Q: What is the starting design, and how does it sit? The target is an ACT domain-containing protein from a Micrarchaeota archaeon: MDKVRKEKELVVVSENKVGVLHEISYRLSKAGINIDSIFAYVSDWEAVFRLVTTDHDTARRELIKIPYIKSIDSKEIVVIRMEDKPGSLANLMERLRRLNVDIETTYIIYRDGKYTDVALQPSEISADALLNLLKNNLK

The binder is a nanobody, numbered sequentially along its chain: EVQLVESGGGLVQTGDSLRLSCAASGSNIDKDAVAWFRQAPGKQRELVARVDDDGDISYADFAKVRFTISRDTAKQTVYLQMSSLRPEDTAVYYCAVMGDERTYWGQGTQVTVSS

Here is the predicted structure of the unmutated complex.
Amino acid sequence: MDKVRKEKELVVVSENKVGVLHEISYRLSKAGINIDSIFAYVSDWEAVFRLVTTDHDTARRELIKIPYIKSIDSKEIVVIRMEDKPGSLANLMERLRRLNVDIETTYIIYRDGKYTDVALQPSEISADALLNLLKNNLK
Amino acid sequence: EVQLVESGGGLVQTGDSLRLSCAASGSNIDKDAVAWFRQAPGKQRELVARVDDDGDISYADFAKVRFTISRDTAKQTVYLQMSSLRPEDTAVYYCAVMGDERTYWGQGTQVTVSS
């Protein structure tokens, strides 16, 4: 498994109402799609869900059927695998600081006691540019 | 470039019917999901009707009986037929095309229903 890779993230914007997350999870379950990671928050009267799933394109097609979904965008993100121990995230963030890379969004996708996978969405550079920077600076 | 232009709005009376049109250019409305949304003053933009990628239609509860979404792929136009209009239907109505990567919006057309 590559230490640094690109993934696709769905950014789903909906009405802010009770039951949206249940409907999202139910629809994906019915389609046989696992949610690898989810980050949800409320902004400006709206609920926003950031999802990494096992089948990005099918997930998009299923979720667009939900009546109170306002938009569904696809974003490229960078996922980096690192040792699952204290200080690993701090070391990664220090490298990004030295490279003058600003991160808009970050969250943990996976942990197993040996490794942790962290999702990174840069604020000003492309996912491809971030991927190349990390690959060149992991040694 | 995707461009969406809504038309057909105006001032009508309670009980009237009205048909909204959305002319789409730079998109493929026979493949992409298409929808009508509305936004009343002080309220969130809310779905009225959608035709999804599979051609299945969904309506908001308030629209299920009174409104019909349709499309004419030859004209690249999406329609919303509204009947039995009520004052609470007063809003700016927006057309949307939900492409593979991003959702595109028109500028909206005002519908005002007087009592």
């Amino acid at each position: 498994m590559d230490k640094v890779r690109k993934e696709k993230e769905l950014v789903v914007v909906s009405e802010n109402k009770v039951g949206v997350l249940h409907e999202i999870s139910y629809r994906l379950s019915k389609a046989g799609i696992n949610i690898d990671s989810i980050f949800a928050y409320v902004s400006d009267w709206e609920a926003v869900f950031r999802l990494v799933t096992t089948d990005h394109d099918t997930a998009r097609r299923e979720l667009i059927k939900i009546p109170y979904i306002k938009s569904i965008d696809s974003k490229e993100i960078v996922v980096i695998r690192m040792e699952d121990k204290p200080g690993s995230l701090a070391n990664l963030m220090e490298r990004l600081r030295r490279l003058n890379v600003d991160i808009e969004t970050t969250y943990i996708i996976y942990r197993d006691g040996k490794y942790t996978d962290v999702a990174l969405q840069p604020s000003e550079i492309s996912a491809d540019a971030l991927l190349n920077l990390l690959k060149n600076n992991l040694k | 470039e995707v461009q969406l232009v809504e038309s057909g709005g105006g001032l009508v009376q309670t009980g009237d019917s009205l048909r909204l049109s959305c002319a789409a250019s730079g998109s493929n409305i026979d493949k992409d999901a298409v929808a009508w949304f509305r936004q009343a003053p002080g309220k969130q933009r809310e779905l009225v009707a959608r035709v999804d990628d599979d051609g299945d239609i969904s309506y908001a509860d308030f629209a299920k009986v009174r409104f019909t979404i349709s499309r004419d792929t030859a004209k690249q136009t999406v329609y919303l037929q509204m009947s039995s209009l009520r004052p609470e239907d007063t809003a700016v109505y927006y057309c949307a095309v939900m492409g593979d990567e991003r959702t595109y919006w028109g500028q909206g057309t005002q519908v005002t229903v007087s009592s």

A: Its CDR2 and CDR3 loops meet the target helix bearing Arg60, Ile64 and Lys65. CDR3 also runs beside the target's Ser71 and Ser74, while framework residues Phe37 and Trp105 rest against target Lys70. Every structure and outcome here is computed rather than measured.

Q: Binder Arg102, in CDR3, grazes target Ile72 and Asp73. Is R102V beneficial, detrimental or neutral?

A: Detrimental, by prediction, and the mutant cannot be placed reliably. A long, positive side chain may suit the neighbourhood of Asp73 better than a short, branched one.

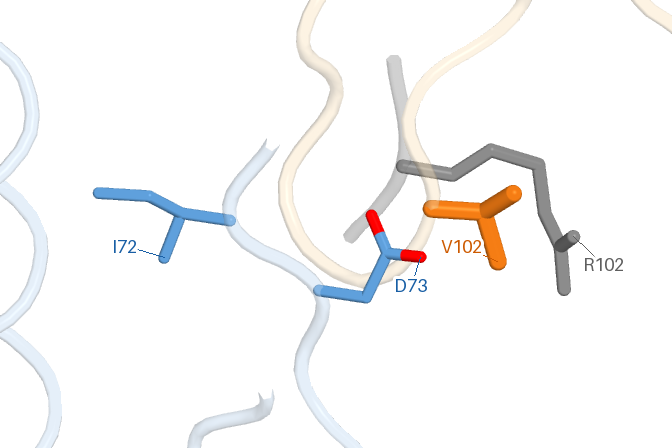
R102V near target Ile72 and Asp73, with the old side chain gray, the new one orange and target residues blue. In every panel, a dashed line is a polar contact in that particular model; the discussion ignores those that don't recur across predictions.

Q: Binder Gly99 hydrogen-bonds through its backbone to target Arg60. True or false: G99Y weakens predicted binding.

A: True, greatly, and no dependable pose emerges. A bulky ring probably cannot fit where the loop approaches Arg60.

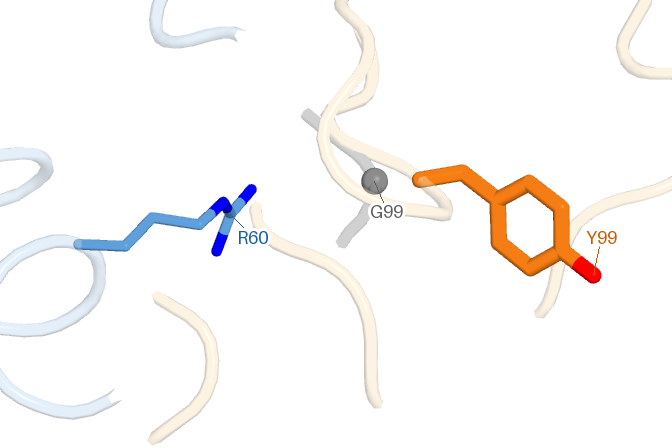
G99Y laid onto the earlier design's pose, with target Arg60.

Q: In CDR2, binder Asp53 forms a salt bridge with target Arg60. Is the D53F mutant predicted to bind more strongly?

A: Yes, and it becomes the incumbent. The ring lies against target Arg60, Arg61 and Ile64, while binder Asp52 and Asp54 gain salt bridges to target Lys65 and Arg61 respectively. Those neighbouring changes may matter as much as the ring.

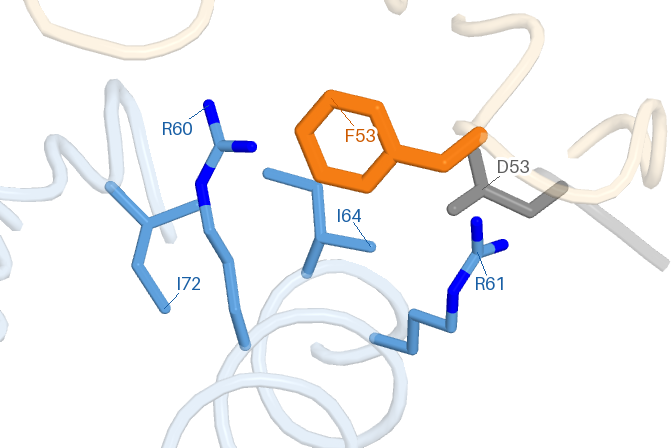
D53F with target Arg60, Arg61, Ile64 and Ile72.

Q: Binder Asp54 pairs with target Arg61 and Lys65. Which label fits D54Y?

A: Detrimental, the prediction says. Tyrosine touches and hydrogen-bonds to Arg61, but the Lys65 salt bridge disappears, as do those from binder Asp52 and Asp56. This acidic cluster seems to work as a unit.

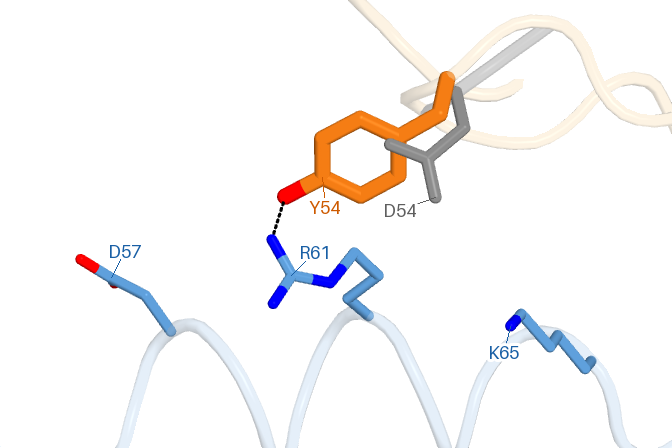
D54Y with target Asp57, Arg61 and Lys65.

Q: Binder Ser58, in CDR2, only brushes target Lys65. True or false: S58T weakens binding.

A: False, predicted binding strengthens, and the incumbent now carries D53F and S58T. Threonine settles against target Pro67, whose nonpolar ring plausibly suits the added methyl group.

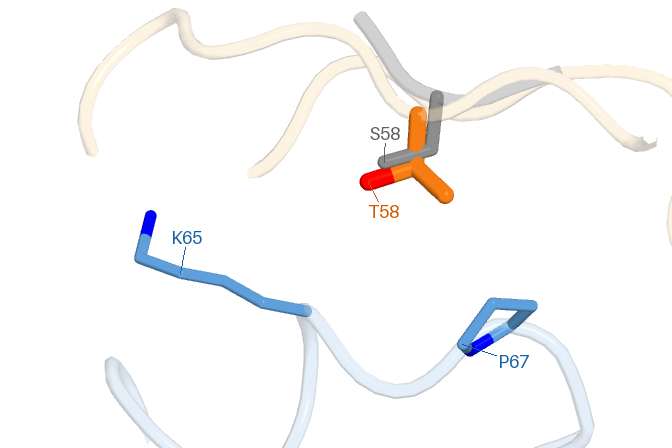
S58T with target Lys65 and Pro67.

Q: Binder Phe53 covers target Arg60, Arg61 and Ile64. Is the F53S mutant a stronger binder?

A: No, it is predicted to bind about as well, so Phe53 stays. Serine scarcely reaches Arg61, but binder Met98 regains a backbone hydrogen bond to Arg60, which may compensate. The ring appears dispensable.

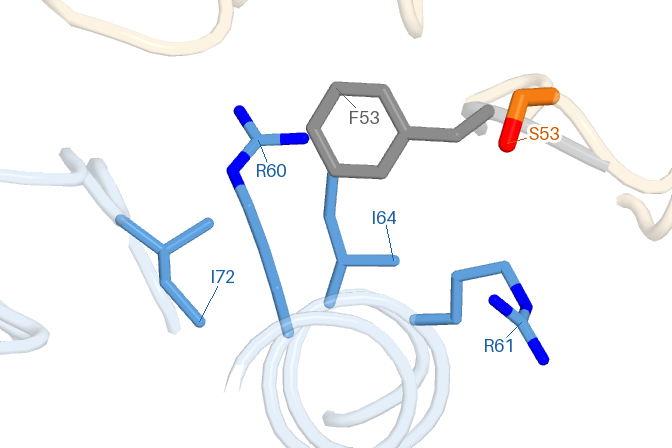
F53S with target Arg60, Arg61, Ile64 and Ile72.

Q: Binder Asp54 still bridges to target Arg61 and Lys65. How would you label D54W?

A: Severely detrimental in the prediction. Tryptophan leans on target Arg60 and Arg61, but binder Asp52 and Asp56 again lose Lys65. Aromatic packing seems a poor replacement for charge here.

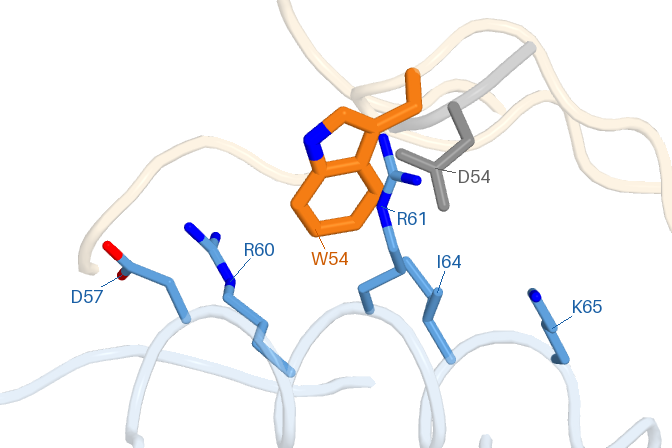
D54W with target Asp57, Arg60, Arg61, Ile64 and Lys65.

Q: Binder Phe53 and Asp54 face the target helix, while Thr103 touches target Ser71 and hydrogen-bonds to Asp73. True or false: combining F53M, D54I and T103S weakens binding.

A: True, predicted binding falls sharply, leaving no trustworthy pose. Losing the charge at 54 is a plausible cause, but the substitutions cannot be separated.

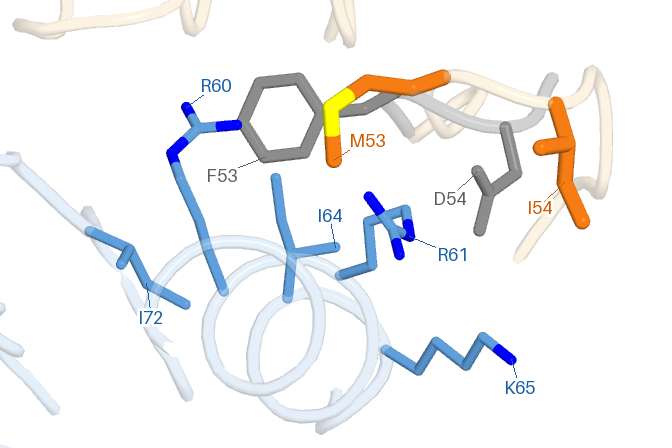
F53M and D54I with target Arg60, Arg61, Ile64, Lys65 and Ile72.

Q: Binder Glu101 has a backbone hydrogen bond to target Lys75. With the helix-facing pair also replaced, is the F53I, D54S, E101A mutant stronger?

A: No, it is predicted to be weaker. Neither Ile53 nor Ser54 keeps a lasting contact, and Ala101 only skims target Asp73 to Lys75. The Lys65 salt bridges vanish again, a likely contributor.

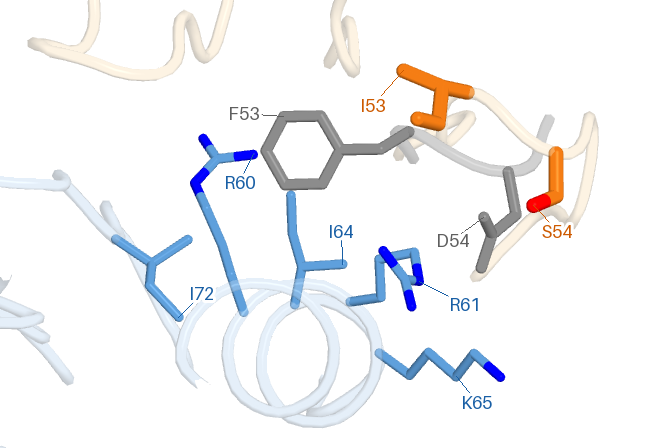
F53I and D54S with target Arg60, Arg61, Ile64, Lys65 and Ile72.

Q: Binder Asp52 touches target Ile64 and, like Asp54, pairs with Lys65; Glu101 bonds to target Lys75. Which label fits D52T, D54N and E101I together?

A: Detrimental, with a large predicted loss. Ile101 makes a backbone hydrogen bond with target Ser74, but Thr52 hardly reaches Ile64 and Asn54 holds nothing consistently. Removing acids from CDR2 probably hurts, though no substitution is isolated.

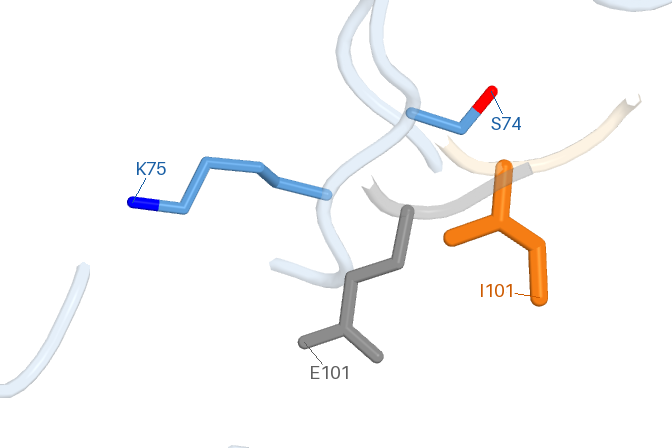
E101I with target Ser74 and Lys75.

Q: In CDR3, binder Met98 rests on target Ile64. True or false: M98T weakens binding.

A: False; predicted binding barely shifts, and Met98 stays. Threonine also reaches Ile64, apparently well enough, while the loop exchanges some bonds to target Arg60 and Ser74 for others.

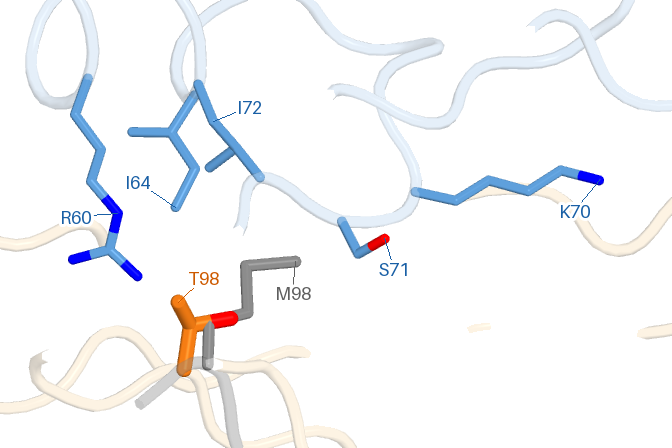
M98T with target Arg60, Ile64, Lys70, Ser71 and Ile72.

Q: Binder Phe53 still lies across target Arg60, Arg61 and Ile64. Does F53E give a stronger binder?

A: No, predicted binding is similar, and the incumbent stands. Glutamate forms a salt bridge with Arg60. The original aspartate did too, so the contacts do not fully explain phenylalanine's earlier advantage.

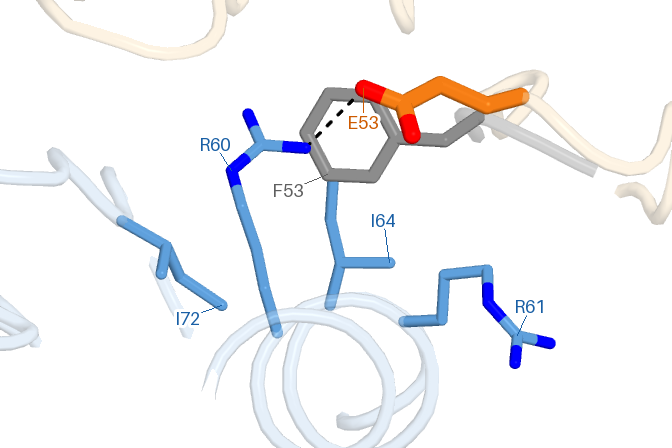
F53E with target Arg60, Arg61, Ile64 and Ile72.

Q: Binder Ala33, in CDR1, grazes target Ile64, Met98 rests on it, and the Gly99 backbone bonds to target Arg60. Are A33P, M98Y and G99D together beneficial, detrimental or neutral?

A: Beneficial, by prediction, and all three join the incumbent. Pro33 presses on Ile64. Tyr98 spans target Ile64 and Ile72 and hydrogen-bonds to the Lys70 backbone. Asp99 keeps the Arg60 bond, so glycine is not essential. Fuller coverage of the isoleucines may explain the gain, but the credit belongs to the set.

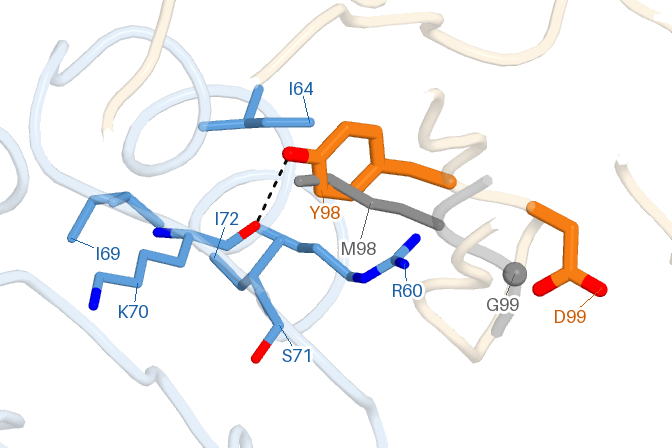
M98Y and G99D with target Arg60, Ile64, Ile69, Lys70, Ser71 and Ile72.

Q: Binder Arg50, in CDR2, touches target Ile64 and hydrogen-bonds to the backbone of Ile64, Ile66 and Ile69. True or false: R50Y weakens binding.

A: True, the predicted drop is steep, and the pose becomes uncertain. Arginine can donate hydrogen bonds to several backbone carbonyls at once, which tyrosine presumably cannot reproduce.

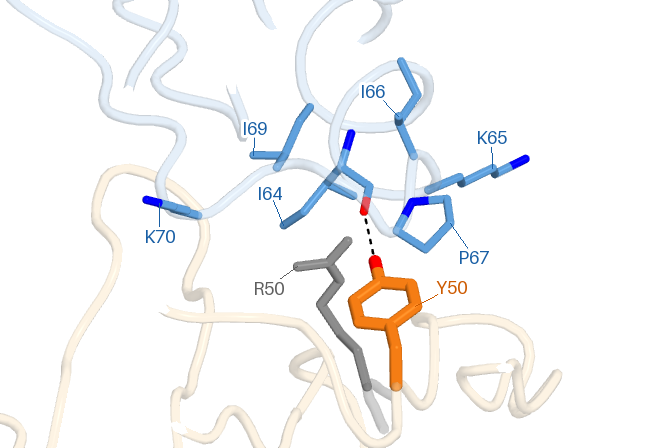
R50Y with target Ile64, Lys65, Ile66, Pro67, Ile69 and Lys70.

Q: Binder Phe53 touches target Arg61 and Ile64, Tyr98 spans the isoleucines, and Asp99 bonds to Arg60. Is the F53G, Y98M, D99G mutant stronger?

A: No, weaker in the prediction. Gly99 keeps the Arg60 bond, but Gly53 has no stable contact, and Met98 retains Ile64 while missing Ile72 and the Lys70 backbone. Pro33 remains, so it evidently cannot offset these combined changes.

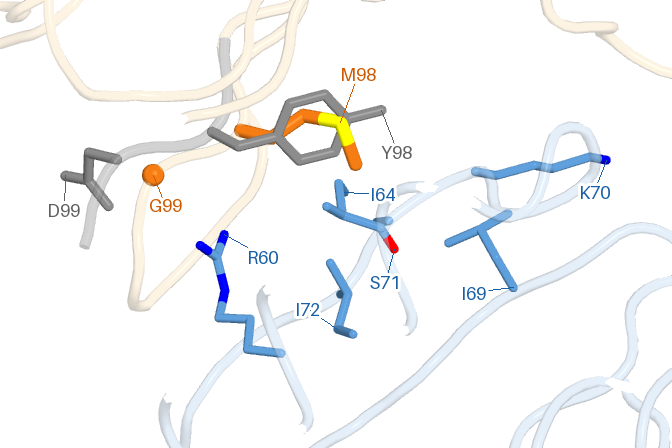
Y98M and D99G with target Arg60, Ile64, Ile69, Lys70, Ser71 and Ile72.

Q: Binder Arg102 now has a backbone hydrogen bond to target Arg60. What label does R102K get?

A: Neutral, by prediction, so arginine stays. Lysine only brushes target Arg60 and Asp73. Set beside the valine result, this suggests that length or positive charge matters here.

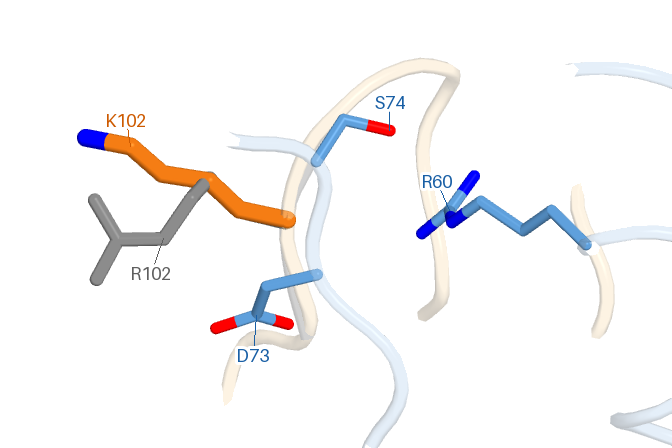
R102K with target Arg60, Asp73 and Ser74.

Q: Which design is best overall?

A: The one carrying A33P, D53F, S58T, M98Y and G99D, predicted to bind far better than the start, with a confidently modelled interface: EVQLVESGGGLVQTGDSLRLSCAASGSNIDKDPVAWFRQAPGKQRELVARVDFDGDITYADFAKVRFTISRDTAKQTVYLQMSSLRPEDTAVYYCAVYDDERTYWGQGTQVTVSS

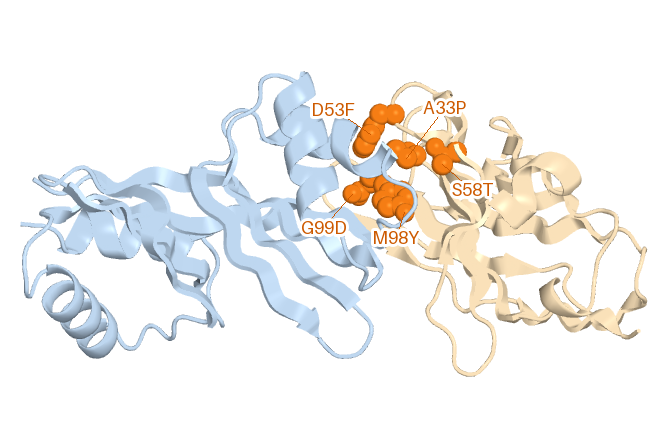
The final complex, with the target pale blue, the binder pale orange and side chains that differ from the start as orange spheres.

Q: What does this target want from a binder?

A: The predictions favor arginine at binder position 50 to grip the target backbone, and acids at 52 and 54 facing target Lys65. They favor threonine at 58 against target Pro67, and Pro33, Tyr98 and Asp99 as a set around target Arg60, Ile64 and Ile72. Position 53 accepts phenylalanine, serine or glutamate, and 102 accepts arginine or lysine. They argue against removing the acid at 54, placing tyrosine at 50 or 99, and shortening 102 to valine.